# A nanobody against a DinB family protein

How can a binder grip a surface where charged and greasy side chains lie side by side? On this DinB family protein from Weeksellaceae, the site mixes lysine, arginine and glutamate with isoleucine and aromatic residues. A nanobody has to cover nonpolar surface without leaving charges or backbone groups stranded.

Target sequence: MNYQILRTIIDTELKRFEIISEDEWVYKASPEKWSRKEILGHLCDSAFTNIRRFVVTQYKENENIVYDQDEWVKAQNYQNIPAAEVINLWKDCSHCRKYAR

Starting nanobody (VHH): QVQLQESGGGVVGPGGSLRLACAFSGRTISDFLMAWFRQTPGEERDFVAAISRSGDRTSYGDFVEGRFTITRDNAKNTVNLQMNFLKPEDTADYYCAAIDLRDGFFDVDYWGQGTQVTVSS

Structure prediction before any mutation:
């Protein structure tokens, strides 16, 4: 039941994403701000980190897992990855989160 | 400053048609991805349709099943939703929405006030 609701929400967001052009995905309001593509990539980075937190807390107590979000977005280089690929990564990361407790 | 005003809602029998219009003011509509959403009382807003800035790409919610067509006229600052073969489950408040692709993230930046569509016998 919750999986079907989550899948519907993800599919709805995908329909809005697919009509955004590549130049709109990469646009930066200023050099220090993330583009839409970098923001979507950051959501992927956050999902990876949350999966790690979920897994580690099952066998370690009081583990504080943190990461440098700016350095991760920079290292991942989302700005130079086709938007369709970042969108697919986001979709898959979002589906994986439904299995984490 | 930006304002959206919907019109064209009303009461129609099953199988009927309505054409919704959204008048956009305050800025040029060509900077925006435009969309329609609908809402029944007690539920969250459902995605109906979206159209790219130039109008060359469109997307529809699965429940639309080819019955609705979104169009835009950037010179007139308008967006329209042609609704055909209406069903009772299409009864809802319909909202025009604008997303600023230069400054906004994925959230709707501006909402209209809504226009009621009622499909009943």
């Amino acid at each position: 039941m919750n999986y079907q609701i989550l899948r519907t929400i993800i599919d709805t967001e995908l329909k809005r994403f697919e009509i955004i052009s590549e130049d709109e995905w990469v646009y930066k309001a200023s050099p220090e701000k993330w583009s839409r593509k970098e923001i979507l990539g950051h959501l992927c980075d956050s999902a990876f980190t949350n999966i790690r937190r979920f897994v580690v807390t099952q066998y370690k107590e009081n583990e504080n897992i943190v990461y440098d979000q700016d350095e991760w977005v920079k290292a991942q280089n989302y700005q130079n990855i086709p938007a369709a690929e970042v969108i697919n990564l986001w979709k898959d990361c979002s589906h994986c989160r439904k299995y984490a407790r | 400053q930006v304002q959206l005003q919907e019109s064209g809602g009303g009461v129609v029998g099953p199988g009927g048609s309505l054409r919704l219009a959204c008048a956009f003011s305050g800025r040029t509509i060509s900077d925006f991805l435009m969309a329609w959403f609908r809402q029944t009382p007690g539920e969250e807003r459902d995605f109906v349709a979206a159209i790219s800035r130039s109008g060359d790409r469109t997307s529809y919610g699965d429940f639309v099943e080819g019955r609705f067509t979104i169009t835009r006229d950037n010179a007139k600052n308008t967006v329209n939703l042609q609704m055909n073969f209406l069903k009772p489950e299409d009864t809802a408040d319909y909202y025009c929405a604008a997303i600023d692709l230069r400054d906004g993230f994925f959230d709707v930046d501006y909402w209209g006030q809504g226009t009621q569509v009622t499909v009943s016998s």

Structures and outcomes here are computed rather than measured, with every effect inferred by comparing predicted interfaces. Numbering runs sequentially along each chain and follows no antibody scheme.

At the start, the binder's CDR1 and CDR2 touch target I19, its framework meets target T12, K15 and R16, and CDR3 reaches target R36 and nearby hydrophobic residues. All substitutions are in the binder. Each design is built from and compared with the current lead, initially the starting nanobody.

## The loops facing target I19 and R36

Q: What happens in design 1, with L33I in CDR1 and R102P in CDR3?

A: Predicted binding is much weaker. Binder L33 rests against target I19 and binder R102 against target Y27, but the variant cannot be placed reliably, so its contacts are unknown. Proline may restrict the loop, or isoleucine may fit poorly.

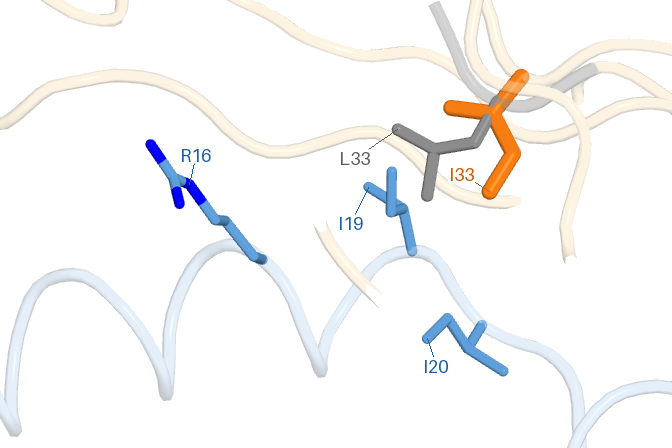
L33I near target R16, I19 and I20, with the old side chain gray, the new one orange and target residues blue. Only one of the repeated predictions is pictured each time, with dashes for its possible hydrogen bonds; only those that persist from model to model count as bonds in the text.

Q: How does design 2 fare, with S59N in CDR2 and I99M in CDR3?

A: Predicted affinity increases. Binder N59 keeps serine's hydrogen bond to the target K15 backbone and adds one to target E18, plausibly because its amide reaches farther. Binder M99, like the isoleucine, only grazes target R16. The new bond is the visible gain, though neither substitution is tested alone. Both enter the current lead.

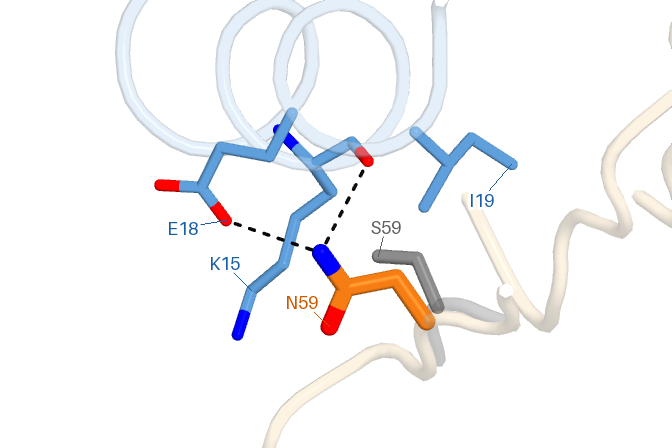
S59N with target K15, E18 and I19.

Q: Design 3 pairs L33I with F105Y in CDR3. What follows?

A: It is predicted to bind more weakly. Binder I33 touches target I19 and I20 as leucine does, binder Y105 keeps the backbone hydrogen bond to target R36, and binder L101 gains contact with that arginine. These contacts do not explain the decline.

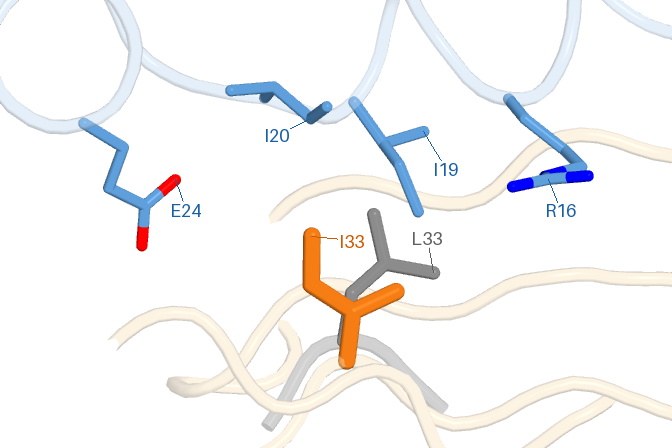
L33I with target R16, I19, I20 and E24.

Q: What do R102T and F105H, both in CDR3, do in design 4?

A: Predicted binding is stronger, and both are carried forward. Where binder R102 leans on target Y27, T102 hydrogen-bonds to it through the backbone. Binder H105 preserves the backbone bond to target R36, while binder L101 loses target I20. Removing a positive charge near R36 may help, as may a smaller, more polar ring at 105.

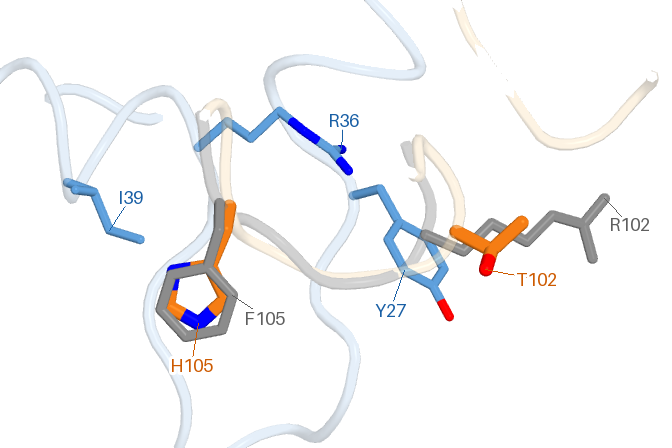
R102T and F105H with target Y27, R36 and I39.

Q: And design 5, with L33K and H105Y?

A: Predicted affinity decreases sharply. No dependable pose emerges, so the fate of binder 33's contact with target I19 and binder 105's bond to target R36 is unknown. Lysine would bring a charge to a nonpolar contact, a plausible cost, but tyrosine may contribute too.

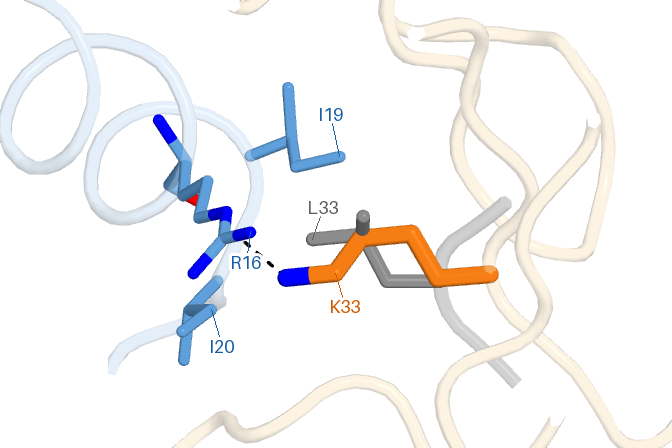
L33K near target R16, I19 and I20.

## The flanks of CDR3 and CDR2

Q: Design 6 makes G104A and V108Y in CDR3. What is the result?

A: It is predicted to bind more tightly and becomes the current lead. Binder G104 and V108 hardly reach the target, whereas A104 sits against target S35 and Y108 against target R16. Binder L33 and M99 also close onto R16, and binder F106 trades target L40 for W25. The added packing apparently outweighs the loss of binder D103's salt bridge and L101's backbone bond, both to target R36.

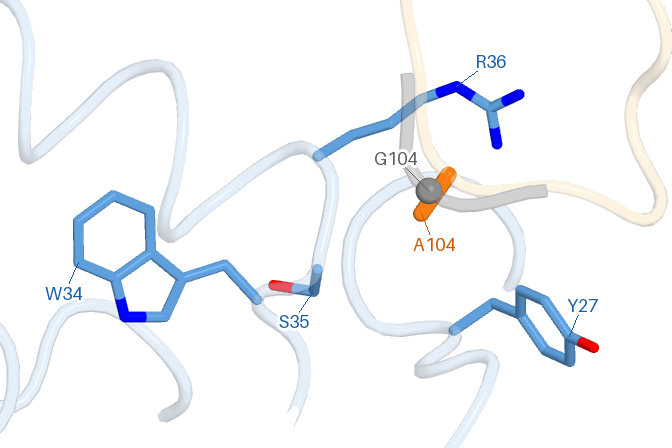
G104A with target Y27, W34, S35 and R36.

Q: What comes of S52T and N59L, both in CDR2, in design 7?

A: Predicted binding is far weaker. Binder T52 makes fuller contact with target I19, and L59 touches target K15, E18 and I19. Leucine, however, cannot make asparagine's hydrogen bonds to E18 and the K15 backbone, and binder Y60 loses its bond to K15 too. Losing this network probably costs more than new polar contacts from binder R57 and D107 return.

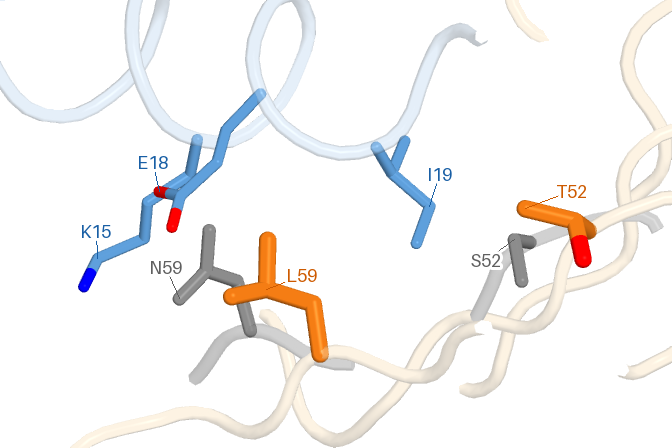
N59L and S52T with target K15, E18 and I19.

Q: How does design 8 respond to R57I in CDR2 and Y108A in CDR3?

A: Predicted affinity drops steeply, and the pose is too uncertain to read. In the current lead, binder R57 bonds to the target E18 backbone and lies on target I19, while binder Y108 covers target R16. Isoleucine lacks a side-chain donor and alanine lacks the ring, so either could matter.

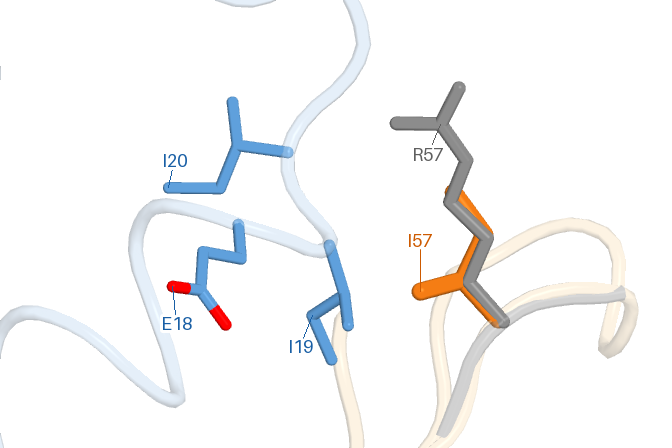
R57I near target E18, I19 and I20, with the variant laid onto the earlier design's pose.

Q: Design 9 carries L101V and F106I in CDR3. How does it compare?

A: Predicted affinity increases, and both substitutions are kept. Binder V101 still touches target E24. Binder I106 retains the backbone bond to target R16 and contact with target F17 and I39, exchanging target W25 and R36 for L40. Binder F37 now meets target T12, and binder D107 forms a salt bridge with R16, though close to the like charge of target E13. Smaller side chains may let the binder settle differently, even as binder T102 loses its bond to target Y27 and binder N59 leaves target I19.

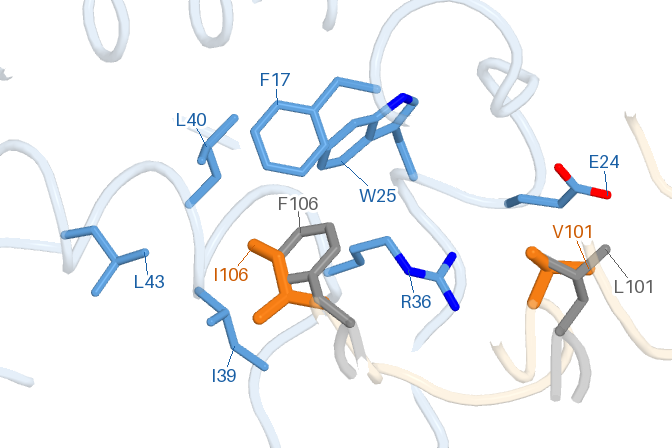
F106I and L101V with target F17, E24, W25, R36, I39, L40 and L43.

## The patch around target R16 and I19

Q: What does design 10 show, with L33F and R57H?

A: It is predicted to bind much more weakly. Binder L33 spans target R16 and I19, and binder R57 also touches I19. Rigid rings may fit here less readily than those flexible chains, but without a trustworthy pose this is conjecture.

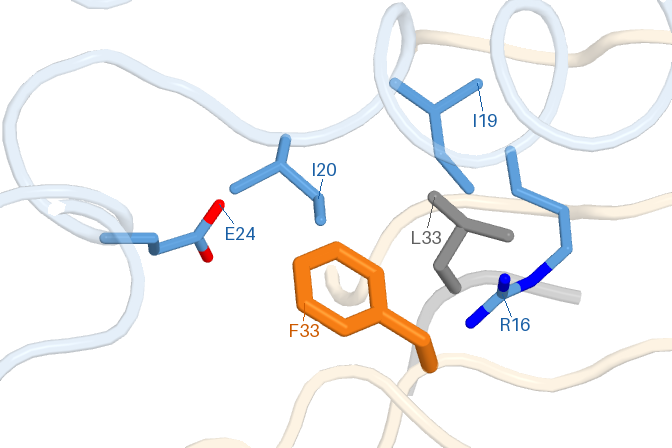
L33F near target R16, I19, I20 and E24.

Q: What about L33Q with H105W, in design 11?

A: Predicted binding is much weaker. Binder W105 keeps the backbone bond to target R16's fellow arginine, target R36, and adds contact with target I39. Binder Q33 holds target I19 but loses R16, as does binder M99, and binder F37 leaves target T12. A polar amide may be a poor replacement for leucine here.

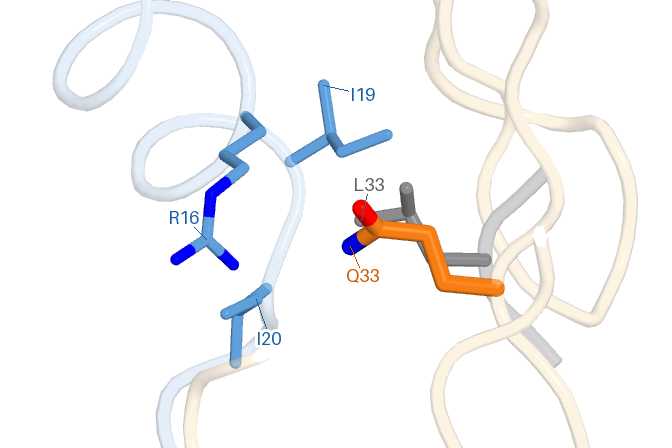
L33Q with target R16, I19 and I20.

Q: Design 12 introduces I51P and S52T in CDR2. What is the effect?

A: Predicted affinity decreases. Binder 51 still only skims target I19, and T52 touches it as serine does. Elsewhere, binder L33 loses target R16 and I19 and binder F37 loses target T12, despite gains by binder R57 and N59. Proline may distort the strand that supports the loop.

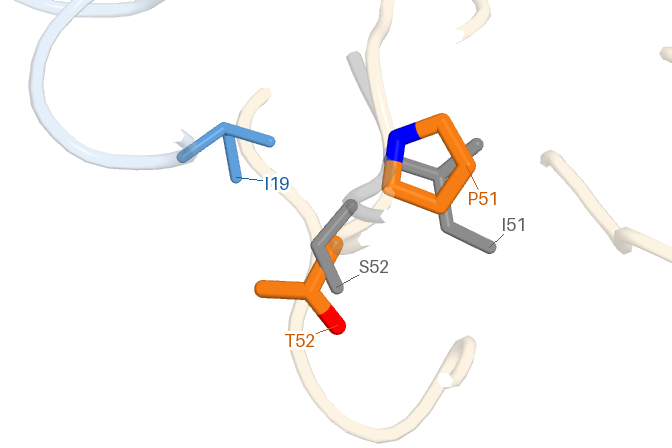
S52T and I51P with target I19.

Q: How do L33I and I106L, both isomer swaps, play out in design 13?

A: Predicted affinity falls greatly. Binder I33 trades target R16 for I20. Binder L106 keeps its backbone bond to R16 but leaves target F17 for W25 and R36, and binder F37 loses target T12. With side-chain size unchanged, the position of the branch probably matters at one or both sites.

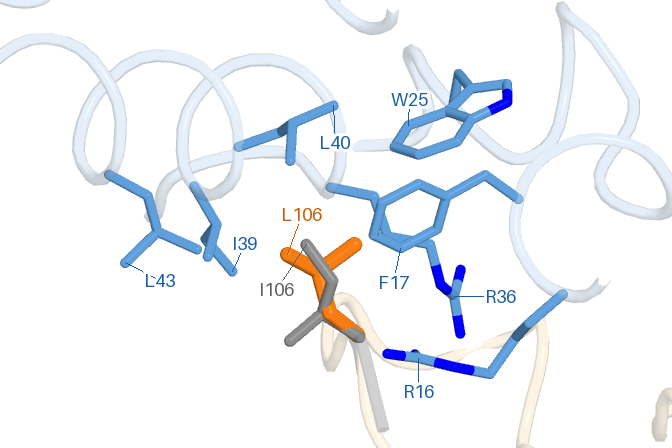
I106L with target R16, F17, W25, R36, I39, L40 and L43.

## CDR3 and the neighboring loops

Q: What happens with I51L and A104L in design 14?

A: Predicted binding is far weaker. Binder L51 stays at the fringe of target I19, while L104 gives up alanine's contact with target S35 and meets target K33. Binder D107's salt bridge to target R16 disappears. Leucine at 104 may be too large for alanine's place, and new contacts with target E24 and L43 do not compensate.

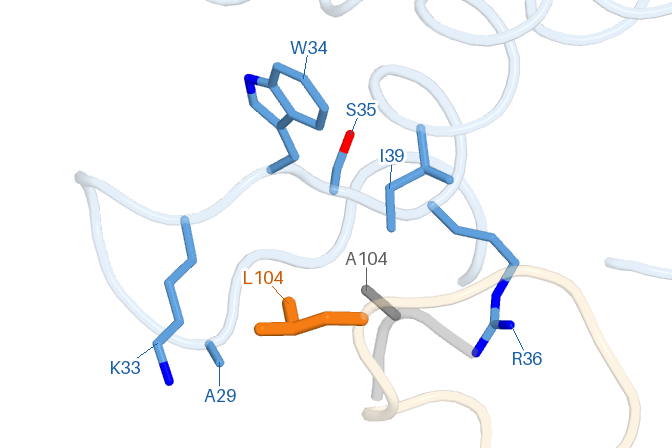
A104L with target A29, K33, W34, S35, R36 and I39.

Q: Design 15 combines A104L and I106L. What follows?

A: It is predicted to bind far more weakly. Binder L104 brushes the target loop around W34 without settling, and L106 again leaves target F17. The salt bridge from binder D107 to target R16 is lost in both A104L designs, suggesting that bulk at 104 displaces more of CDR3.

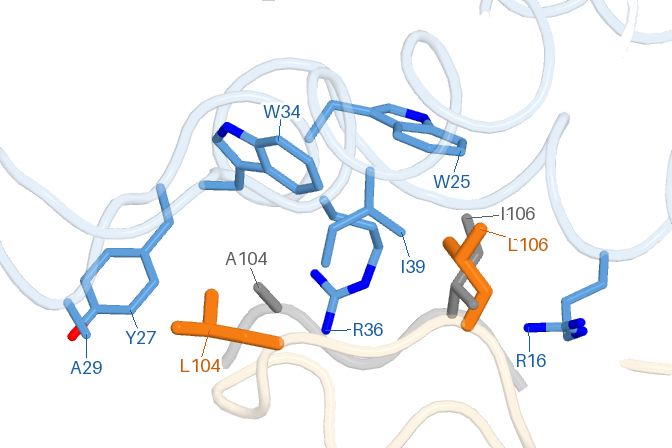
I106L and A104L with target R16, W25, Y27, A29, W34, R36 and I39.

Q: What do D107A and Y108W in CDR3 do in design 16?

A: Predicted affinity decreases greatly. Binder A107 removes the like-charge approach to target E13, but also the salt bridge with target R16. Binder W108 still lies against R16, while binder L33 no longer does. The bridge may be worth more than the repulsion costs, though tryptophan could share responsibility.

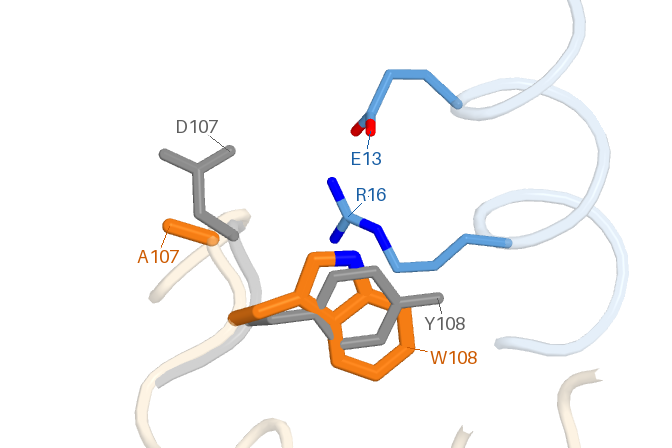
D107A and Y108W with target E13 and R16.

Q: How does design 17 fare, with L33V and I51P?

A: Predicted binding is much weaker. Binder V33 loses target R16 and scarcely reaches target I19, and P51 remains peripheral. Binder R57, Y60 and M99 also lose contacts as others appear, which suggests a shifted interface. Valine may be too short, and proline may disturb the backbone.

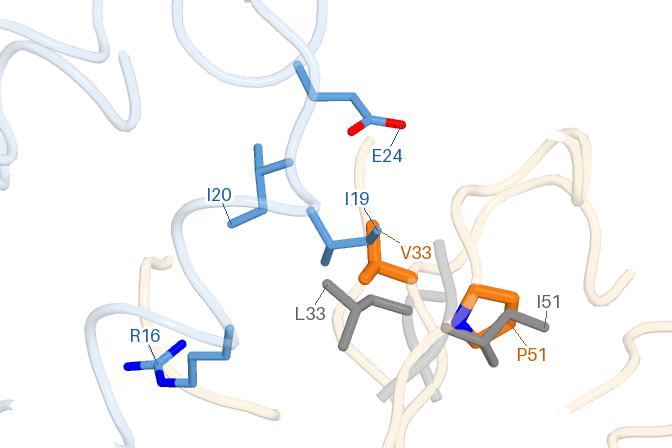
L33V and I51P with target R16, I19, I20 and E24.

Q: Design 18 has A104V and H105W. What is the result?

A: It is predicted to bind much more weakly. Binder V104 touches target I39 instead of S35, and W105 keeps the backbone bond to target R36. Crowding in the loop is plausible, but this small change in contacts does not account for so large a decline.

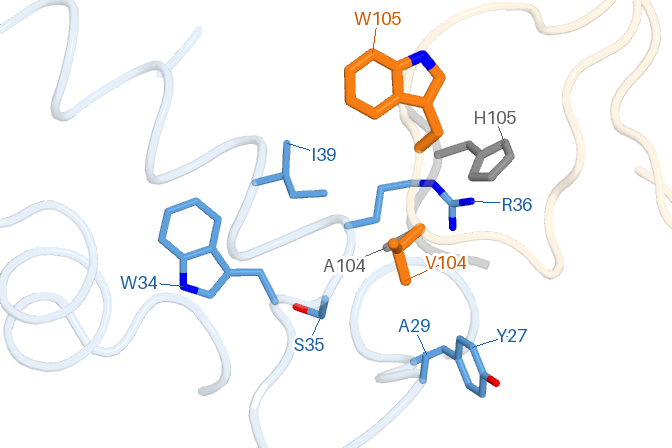
A104V and H105W with target Y27, A29, W34, S35, R36 and I39.

Q: What comes of S52D in CDR2 and D103Y in CDR3, in design 19?

A: Predicted affinity decreases. Binder D52 draws away from target I19, perhaps because a carboxylate suits that nonpolar neighbor poorly. Binder Y103 keeps the backbone bond to target R36 but removes a negative charge near it, and binder D107 loses its salt bridge with target R16.

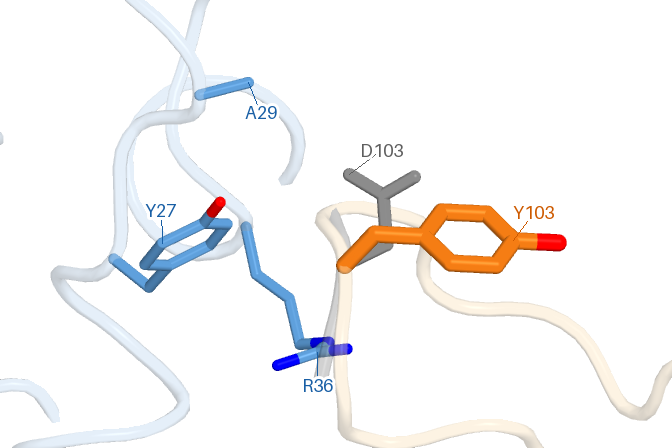
D103Y with target Y27, A29 and R36.

## What this target wants

Design 9 is the best overall, with a confidently modelled interface and much stronger predicted binding than the start. It carries S59N, I99M, L101V, R102T, G104A, F105H, F106I and V108Y.

Final nanobody: QVQLQESGGGVVGPGGSLRLACAFSGRTISDFLMAWFRQTPGEERDFVAAISRSGDRTNYGDFVEGRFTITRDNAKNTVNLQMNFLKPEDTADYYCAAMDVTDAHIDYDYWGQGTQVTVSS

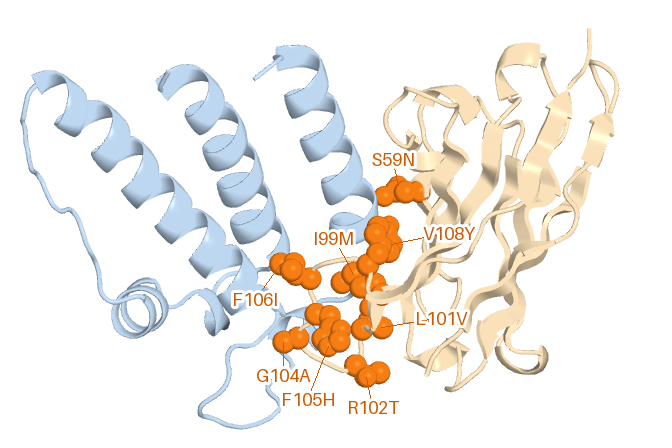
The whole final complex, with the target pale blue, the binder pale orange and side chains that differ from the start as orange spheres.

Because substitutions come in pairs, these preferences are inferences. The predictions favor surrounding target R16 with binder L33, M99 and Y108, with an acid at binder 107 for the salt bridge. Beside target K15 and E18, they favor a hydrogen-bonding side chain such as asparagine at binder 59. Binder F37 and F47 supply aromatic contact with target T12, and binder R53 pairs with target E24.

In CDR3, the predictions favor preserving the backbone bonds from binder 100, 103 and 105 to target R36. Compact side chains suit this loop: valine at 101, threonine at 102, alanine at 104, histidine at 105, and isoleucine at 106 against target F17, I39 and L40.

The predictions argue against replacing binder L33 or R57, putting proline at 51, exchanging I106 for leucine, or stripping the polar groups from 59 and 107. They also disfavor anything larger than alanine at binder 104, and tyrosine or tryptophan at 105.